A lone tryptophan sits among exposed phenylalanines and lysines on the strands of our target, cold shock protein CspA from Alphaproteobacteria. Our binder is an antibody Fv directed at that face.

The target sequence: MAAGTVKWFNAQKGFGFIQPEDGSADAFVHISAVEQAGQQTLSEGQAVTYDLERGRNGKSSAVNLKIG

The starting design: VH: QVQLPESGPRLVKPSETLSLTCSVSGESITREKNFYTWIRQHPGKGLEWIGNIYYMEPTKYSPSLKTRLTISIDTSKNQFYLRLNSATAADTAVYYCARVHVIKLSGGGTTSVMDVWGQGTTVTVSS VL: DIVMTQSPLSLPVTPGEPASISCRSSQSLLLSNGKNYLDWYLQKPGQSPQLLIYLASKRASGVPDRFSGSGSGTYFTLKISRVEAEDVGVYYCMQNHDALDTFGQGTKVEIK

Here is the predicted structure of the unmutated complex.
């Protein structure tokens, strides 16, 4: 479980980035995770909590998003 | 300065695979606000979007080409690729690669624009 | 797919005169943030396309102020207040409303 602030999100292209509060590398977030959290998009500056899930390509993305 | 030269064979035989490379120079292909696209232009016709690729994501493809199309990326070579299987004469076109840059809006939200284009490469599919 | 329809397809112009190009979309390009996701590109003879206008009305960097875009929803207009010889080429509108980009057919502007 990690916490961060939305850096930016583009709903049309379906992805964006979260800035972790611990100062680690920005976390990629796909629109599918946003929709699973009941949202259509994310706003810059929005506080979120999430898990990092390592994909089959070896790259991590934010999943299990919770707003707030 | 960012440049996106396209390269690959200019003549492709029918039923073979059309394969192109876009080399990104002047910046890393992994910059988070940038993603990449292939566009083509048939002789005497307009622009047609083929698909987008972002280094962290599965590709997005034009529905009309999806069954024959693969777009891939190699971050270590700073390149992305187009493969179009089972080529026909209808695939004859000038092929462009372009950078899509995400712009943050002052009132909130984002947009994206194709702000850097390659010079284009002509591919002819003919016997 | 969102279908984009341009008019006219061919536009002969006299230098110094105004020009106007229209673009219609099969669906509204207005999103809930109040922005119209419609871009204009220019392809000069022998060149790659270049961005001209984004979000219906915002000029890209380096684009002269004689170019202006307007419109909302399903109907958009690009205007050139005084056409110059360097403005010849093919103008494309493009919807940036969803993940599946689509272009209009293009409007060829040429000196008559």
């Amino acid at each position: 479980m990690a916490a961060g602030t939305v850096k930016w999100f583009n709903a049309q292209k379906g992805f964006g980035f979260i800035q972790p509060e611990d100062g680690s590398a920005d976390a990629f977030v796909h629109i599918s995770a946003v929709e699973q959290a009941g949202q259509q998009t994310l706003s810059e500056g929005q506080a979120v909590t999430y898990d990092l899930e390592r994909g089959r390509n070896g790259k991590s993305s934010a999943v299990n998003l919770k707003i707030g | 300065q960012v440049q996106l030269p396209e390269s690959g064979p200019r003549l492709v035989k029918p039923s073979e695979t059309l394969s192109l490379t876009c080399s990104v120079s002047g910046e890393s292909i992994t910059r988070e606000k940038n993603f990449y696209t292939w566009i083509r232009q048939h002789p005497g016709k307009g622009l047609e979007w083929i698909g987008n690729i972002y280094y962290m994501e599965p590709t997005k493809y034009s529905p009309s080409l999806k069954t024959r199309l693969t777009i891939s990326i190699d971050t270590s070579k700073n390149q992305f690729y187009l493969r179009l299987n089972s080529a026909t004469a209808a695939d004859t076109a000038v092929y462009y690669c372009a950078r899509v840059h995400v712009i943050k809006l002052s009132g909130g939200g984002t947009t994206s624009v194709m702000d850097v284009w390659g010079q284009g490469t002509t591919v002819t599919v003919s016997s | 797919d969102i279908v984009m329809t341009q008019s006219p397809l061919s536009l002969p112009v006299t230098p110094g005169e105004p020009a106007s190009i229209s673009c219609r979309s099969s669906q509204s390009l207005l999103l809930s943030n109040g922005k119209n996701y419609l871009d204009w590109y220019l392809q000069k003879p022998g060149q790659s396309p270049q961005l001209l206008i984004y979000l219906a009305s915002k000029r890209a960097s380096g684009v002269p102020d004689r170019f202006s875009g307007s419109g909302s929803g399903t109907y958009f207009t690009l205007k050139i207040s005084r056409v110059e010889a360097e403005d010849v080429g093919v103008y494309y509108c493009m919807q940036n409303h969803d993940a599946l980009d689509t272009f209009g057919q293009g409007t060829k502007v040429e000196i008559k």

Every complex here is modeled and every binding outcome predicted, not measured. Numbering runs sequentially along each chain, following no antibody scheme. Binder residues are marked heavy or light; the others belong to the target. Each trial builds on the baseline, the best design so far.

Problem: True or false: heavy M56F/P58V strengthens predicted binding?

Solution: True, by a wide margin, and this becomes the baseline. Heavy Phe56 keeps methionine's contacts with Phe28 and Lys59, adding Phe17 and a backbone hydrogen bond to Asn57. Heavy Val58 reaches Phe28 and His30, where proline had no lasting contact. Both plausibly bury more of the aromatic face.

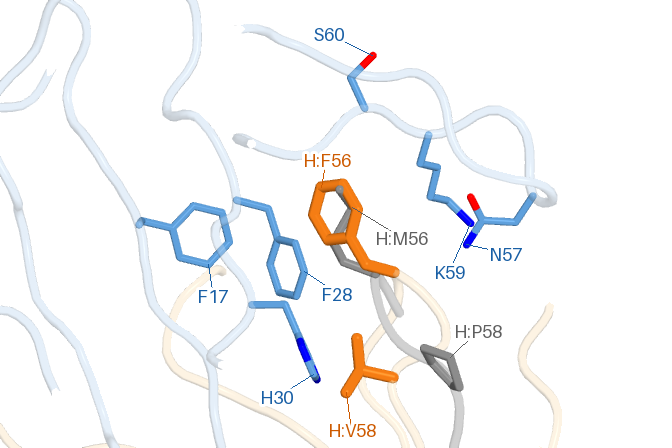
Heavy M56F/P58V near Phe17, Phe28, His30 and Lys59, with old side chains gray, new ones orange and target residues blue. Each close-up shows one of several predicted models, with close polar atoms joined by dashes; the description keeps to bonds found in a majority of the models.

Problem: Should heavy E32H/T110S be considered a gain-of-binding variant?

Solution: No, predicted binding falls sharply. In the baseline, heavy Glu32 forms a salt bridge with Lys7 and touches Trp8 and Phe17, while heavy Thr110 hydrogen-bonds to Asn10 and the Phe9 backbone. Histidine lacks the negative charge, a possible cause, but the variant cannot be placed reliably.

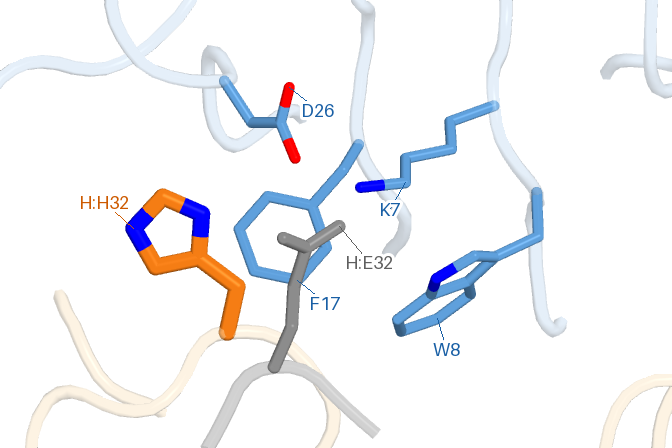
Heavy E32H beside Lys7, Trp8, Phe17 and Asp26.

Problem: What does heavy E32G/F35L do to the strength of the complex?

Solution: It is predicted to weaken it greatly. Heavy Leu35 still lies against Lys13 and Phe15, but heavy Gly32 gives up all of glutamate's contacts, and heavy Val58 leaves Phe28. The missing salt bridge is a natural suspect, though the smaller leucine may contribute.

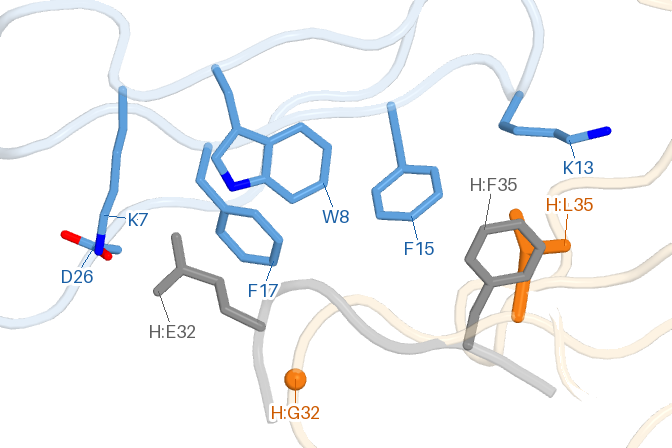
Heavy E32G/F35L with Lys7, Lys13, Phe15 and Phe17.

Problem: Does heavy Y55S/V102P affect how the binder holds the target?

Solution: It seems to: predicted binding is much weaker. The baseline rests heavy Tyr55 against Lys59 and heavy Val102 against Trp8. Serine removes a ring and proline constrains the backbone, but without a trustworthy modeled arrangement, either explanation is conjecture.

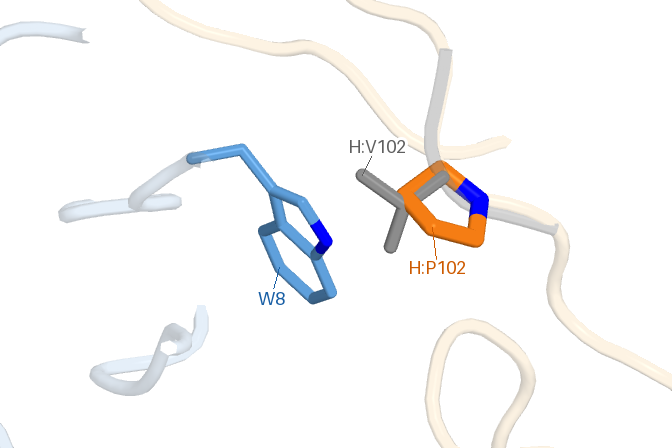
Heavy V102P beside Trp8, with the variant laid onto the baseline's pose.

Problem: Is heavy F56I with light L31H better, worse or the same as the baseline?

Solution: About the same in prediction, so the baseline stays. Heavy Ile56 retains Phe28 and Lys59 but loses Phe17 and Asn57, and heavy Val58 leaves His30. Light His31 hydrogen-bonds to Gln12, which leucine simply leaned against. Meanwhile, heavy Tyr55 reaches Phe17 and heavy Glu57 pairs with Arg56, so gains may offset losses.

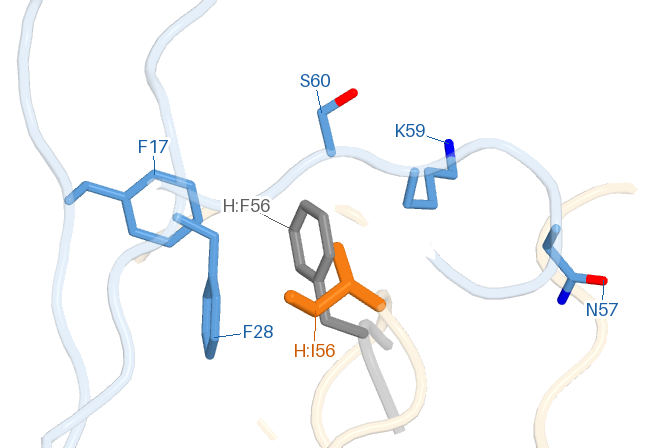
Heavy F56I among Phe17, Phe28, Asn57 and Lys59.

Problem: True or false: heavy N52D/V102P strengthens binding?

Solution: False; computed binding gets far weaker. Heavy Asn52 only grazes Lys13 in the baseline, whereas heavy Val102 sits against Trp8. No dependable structure emerges. Both trials containing this proline end that way, which casts suspicion on it without isolating it.

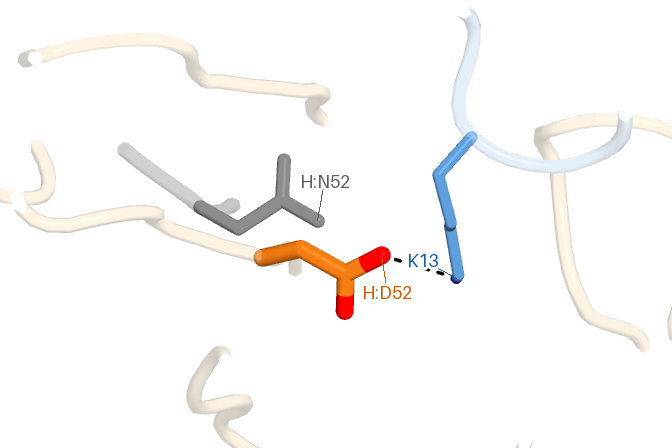
Heavy N52D beside Lys13.

Problem: Does heavy K104N/S112L count as a gain-of-binding variant?

Solution: No, it loses predicted binding. Heavy Lys104 lies along Trp8 and forms a salt bridge with Glu44; the shorter, neutral asparagine hydrogen-bonds to Glu44 but misses Trp8. Heavy Leu112 meets Lys13 more fully than serine did, while heavy Phe35 loses Lys13 and heavy Val58 loses His30. Lysine's combination of reach and charge may matter.

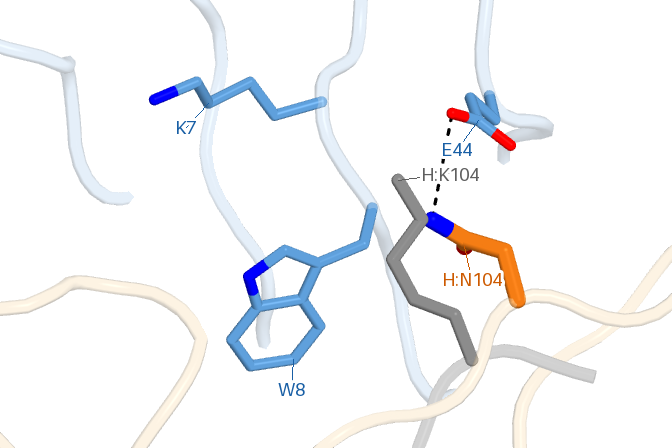
Heavy K104N with Lys7, Trp8 and Glu44.

Problem: What does heavy E57K with light D98L do to the complex?

Solution: It is expected to weaken it severely. Heavy position 57 skims Asn57 before and after. Light position 98 stays faintly in touch with Gln12 while leaving Lys13, and heavy Thr110 gains Trp8. These contacts don't explain the drop; perhaps a more positive binder suits this lysine-rich site poorly.

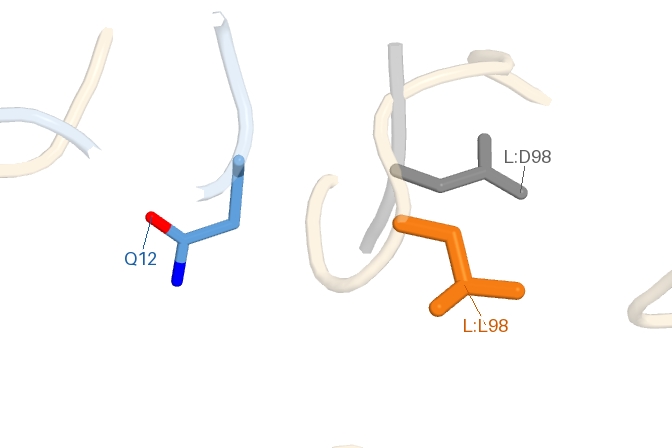
Light D98L beside Gln12.

Problem: Can you tell me whether heavy K33Y/Y54F affects binding?

Solution: It seems to: predicted binding improves greatly, and both changes enter the baseline. Heavy Tyr33 keeps lysine's contact with Trp8 and adds Lys7, plausibly helping by replacing a positive charge with a ring. Heavy Phe54 sheds a hydroxyl while retaining Phe15, Phe17 and Phe28, which may suit that nonpolar patch. Heavy Thr110 trades its Phe9 bond for contact with Trp8.

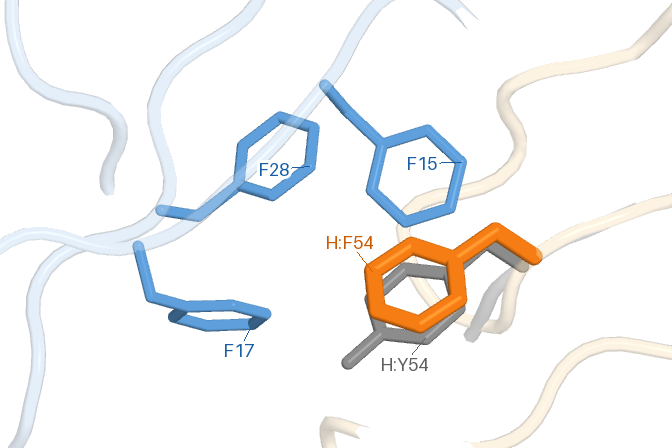
Heavy Y54F with Phe15, Phe17 and Phe28.

Problem: Is heavy G109S/S112T better, worse or the same for binding?

Solution: Better in prediction, giving a new baseline. Heavy position 109 has no lasting contact either way, and heavy Thr112 merely brushes Asn10 and Lys13, as serine brushed Lys13. Nearby, heavy Gly108 gains a backbone-to-backbone hydrogen bond with Glu44, and heavy Thr110 leaves Trp8 to recover its Phe9 bond. The benefit may come through loop shape.

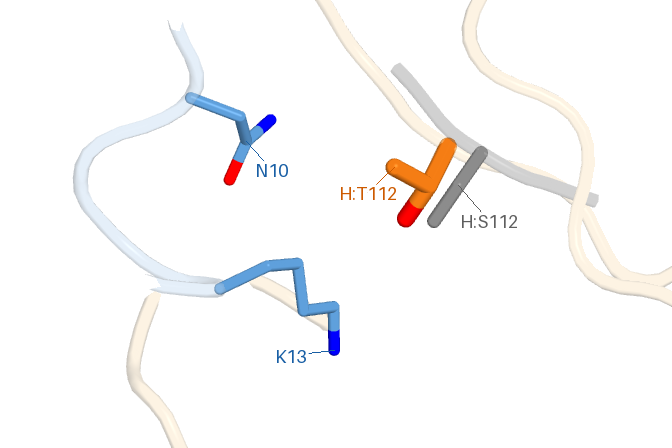
Heavy S112T near Asn10 and Lys13.

Problem: True or false: heavy E32D with light D101E strengthens binding?

Solution: False; predicted binding drops steeply. Light Glu101 preserves the salt bridge with Lys13, but heavy Asp32 loses Lys7, Phe17 and Asp26, and heavy Tyr33 takes up the latter two. Aspartate has glutamate's charge with one carbon fewer, so reach appears to matter.

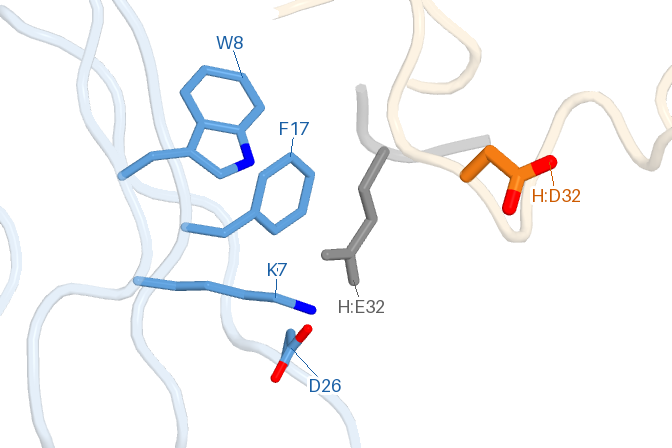
Heavy E32D with Lys7, Trp8, Phe17 and Asp26.

Problem: Should we call heavy Y33F/T112S a gain-of-binding variant?

Solution: No, modeled binding declines. Without the hydroxyl, heavy Phe33 keeps Trp8 but loses Lys7, and heavy Glu32 parts from Asp26. Heavy Ser112 grazes Asn10 and Lys13 just as threonine does. The hydroxyl may be useful, but this trial also undoes half of an earlier improving pair.

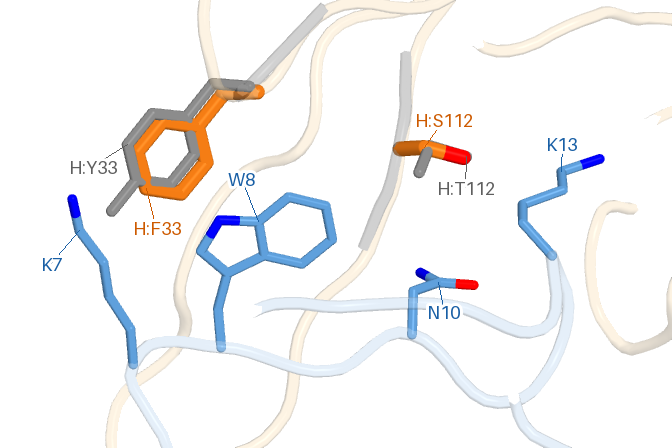
Heavy Y33F/T112S with Lys7, Trp8, Asn10 and Lys13.

Problem: What does heavy V58T/K60T do to the strength of the complex?

Solution: It greatly weakens it, by prediction. Heavy Thr58 only skims Phe28 and His30, where valine sat snugly, and heavy Thr60 loses lysine's faint contacts with Gln12 and Lys13. Heavy Phe56 also loses its Asn57 bond. Threonine resembles valine in shape, so its polarity may be unwelcome against these rings.

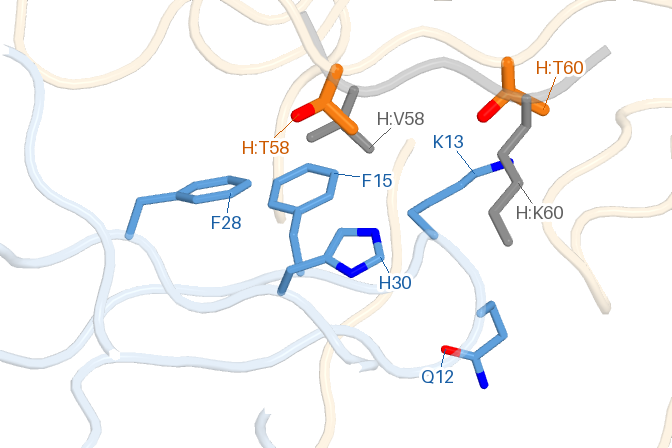
Heavy V58T/K60T near Gln12, Lys13, Phe28 and His30.

Problem: Does heavy E32L/F54Q affect binding?

Solution: Apparently so: computed binding is far weaker. Heavy Leu32 touches Phe17 and Asp26 but cannot form the Lys7 salt bridge. Heavy Gln54 keeps Phe15 and hydrogen-bonds to the Lys13 backbone, yet abandons Phe17 and Phe28. Heavy Gly108 loses Glu44 too. New polar contacts seem poor compensation for the lost charge and ring.

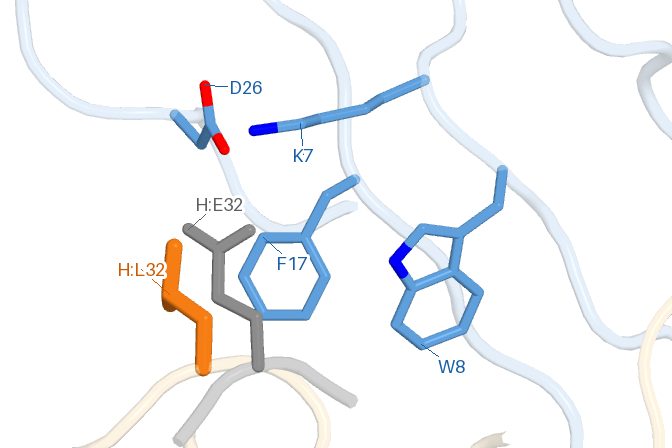
Heavy E32L beside Lys7, Trp8, Phe17 and Asp26.

Problem: Is heavy E57L/V102F better, worse or the same as the baseline?

Solution: Much worse in prediction. Heavy Leu57 drops a marginal contact with Asn57, while heavy Phe102 adds Asn10 and Phe15 to valine's Trp8. However, heavy Phe56 loses its Asn57 bond and heavy Val58 loses His30. The larger ring may disturb the fit, or removing another negative charge may be costly.

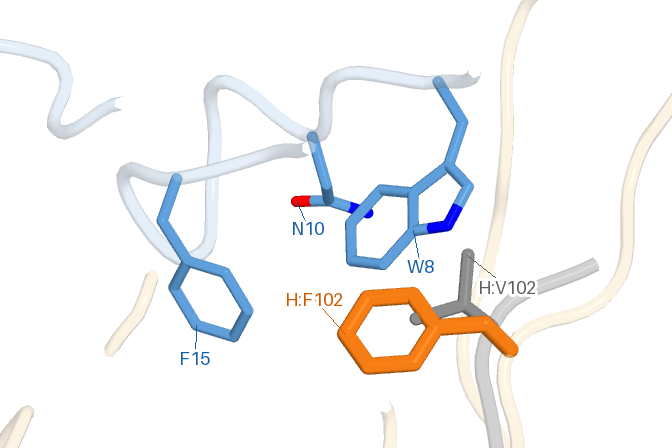
Heavy V102F with Trp8, Asn10 and Phe15.

Problem: True or false: heavy Y33R with light N96R strengthens binding?

Solution: False; expected binding is much weaker. Heavy Arg33 keeps Trp8 but loses Lys7. Light Arg96 brushes only Gln12, where asparagine also brushed Lys13. Both changes put positive charge near target lysines, so repulsion is a reasonable inference.

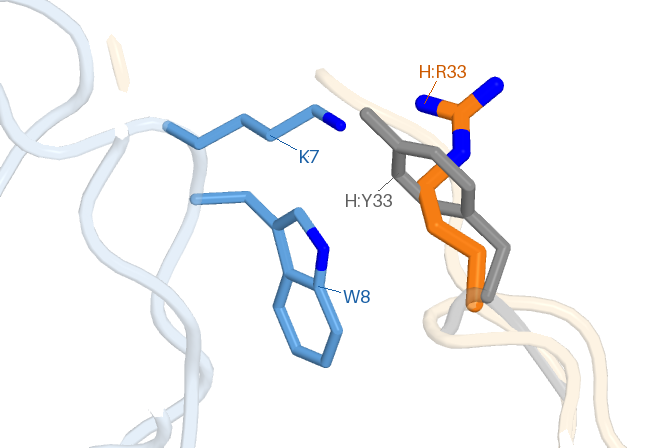
Heavy Y33R beside Lys7 and Trp8.

Problem: Is heavy F56S with light N96A a gain-of-binding variant?

Solution: No, the predicted loss is large. Heavy Ser56 retains Phe28 but gives up Phe17, Lys59 and Asn57, while light Ala96 loses just a faint touch on Lys13. Although heavy Tyr33 gains contacts, heavy Glu32 loses its salt bridge, heavy Phe54 loses Phe17 and heavy Val58 loses Phe28. Nonpolar bulk at heavy position 56 may brace its neighbors.

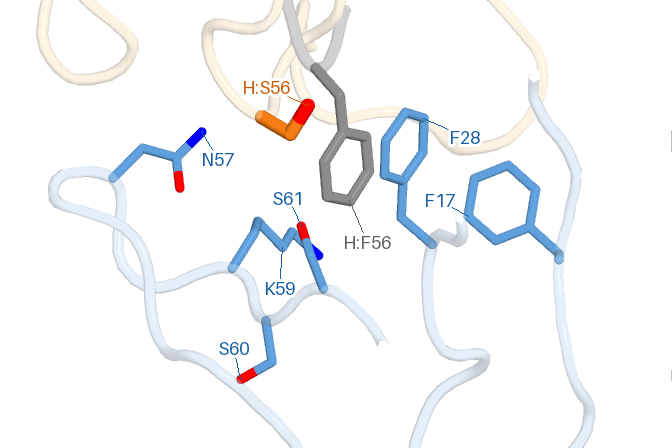
Heavy F56S among Phe17, Phe28, Asn57 and Lys59.

Problem: What does heavy E32G/Y55R do to the complex?

Solution: It is predicted to weaken it sharply. Heavy Gly32 forfeits Lys7, Phe17 and Asp26, and new contacts from heavy Tyr33 to those residues apparently cannot compensate. Heavy Arg55, like tyrosine, makes only glancing contacts, but brings positive charge near Lys59. Heavy Phe56 also loses Phe17 and Asn57. Either change could contribute.

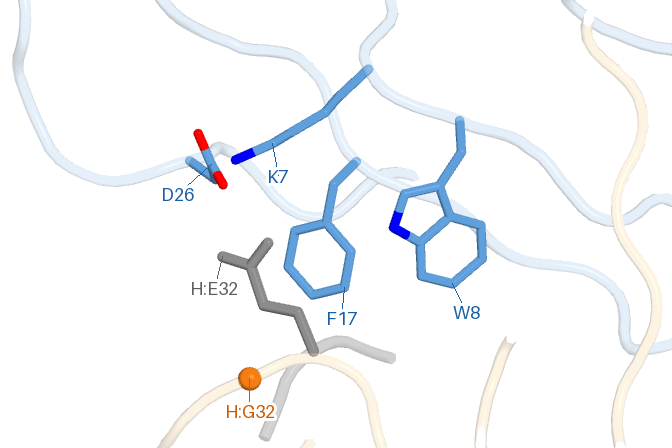
Heavy E32G with Lys7, Trp8, Phe17 and Asp26.

The best design overall carries heavy K33Y/Y54F/M56F/P58V/G109S/S112T with an unchanged light chain, and is predicted to bind far better than the start.

Its sequence: VH: QVQLPESGPRLVKPSETLSLTCSVSGESITREYNFYTWIRQHPGKGLEWIGNIFYFEVTKYSPSLKTRLTISIDTSKNQFYLRLNSATAADTAVYYCARVHVIKLSGGSTTTVMDVWGQGTTVTVSS VL: DIVMTQSPLSLPVTPGEPASISCRSSQSLLLSNGKNYLDWYLQKPGQSPQLLIYLASKRASGVPDRFSGSGSGTYFTLKISRVEAEDVGVYYCMQNHDALDTFGQGTKVEIK

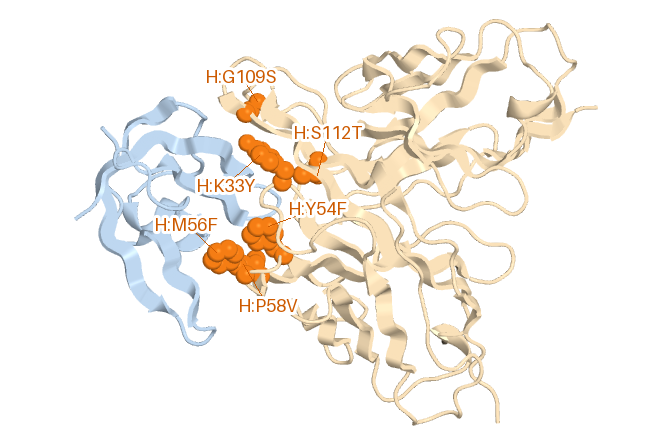
The whole final complex, target pale blue and binder pale orange, with side chains that differ from the start as orange spheres.

So what does this target want? Since changes come in pairs, preferences at single positions remain inferences. The predictions favor a nonpolar cover over Phe15, Phe17, Phe28 and His30: heavy Phe54, Phe56 and Val58, with heavy Phe35 alongside. Isoleucine appears tolerable at heavy position 56, at least together with light His31. Around Trp8, they favor heavy Tyr33, a compact heavy Val102, and heavy Lys104, which also reaches Glu44.

They also favor acids facing the target's lysines. Heavy Glu32 pairs with Lys7, and despite its closeness to the like-charged Asp26, every variant replacing it fares far worse. Light Asp101 pairs with Lys13. Heavy Ser109 and Thr112 together seem to support a loop that hydrogen-bonds to Phe9, Asn10 and Glu44.

The predictions argue against added positive charge near the target's lysines, polar replacements such as glutamine, serine or threonine over its aromatic patch, and proline or a bulky ring at heavy position 102.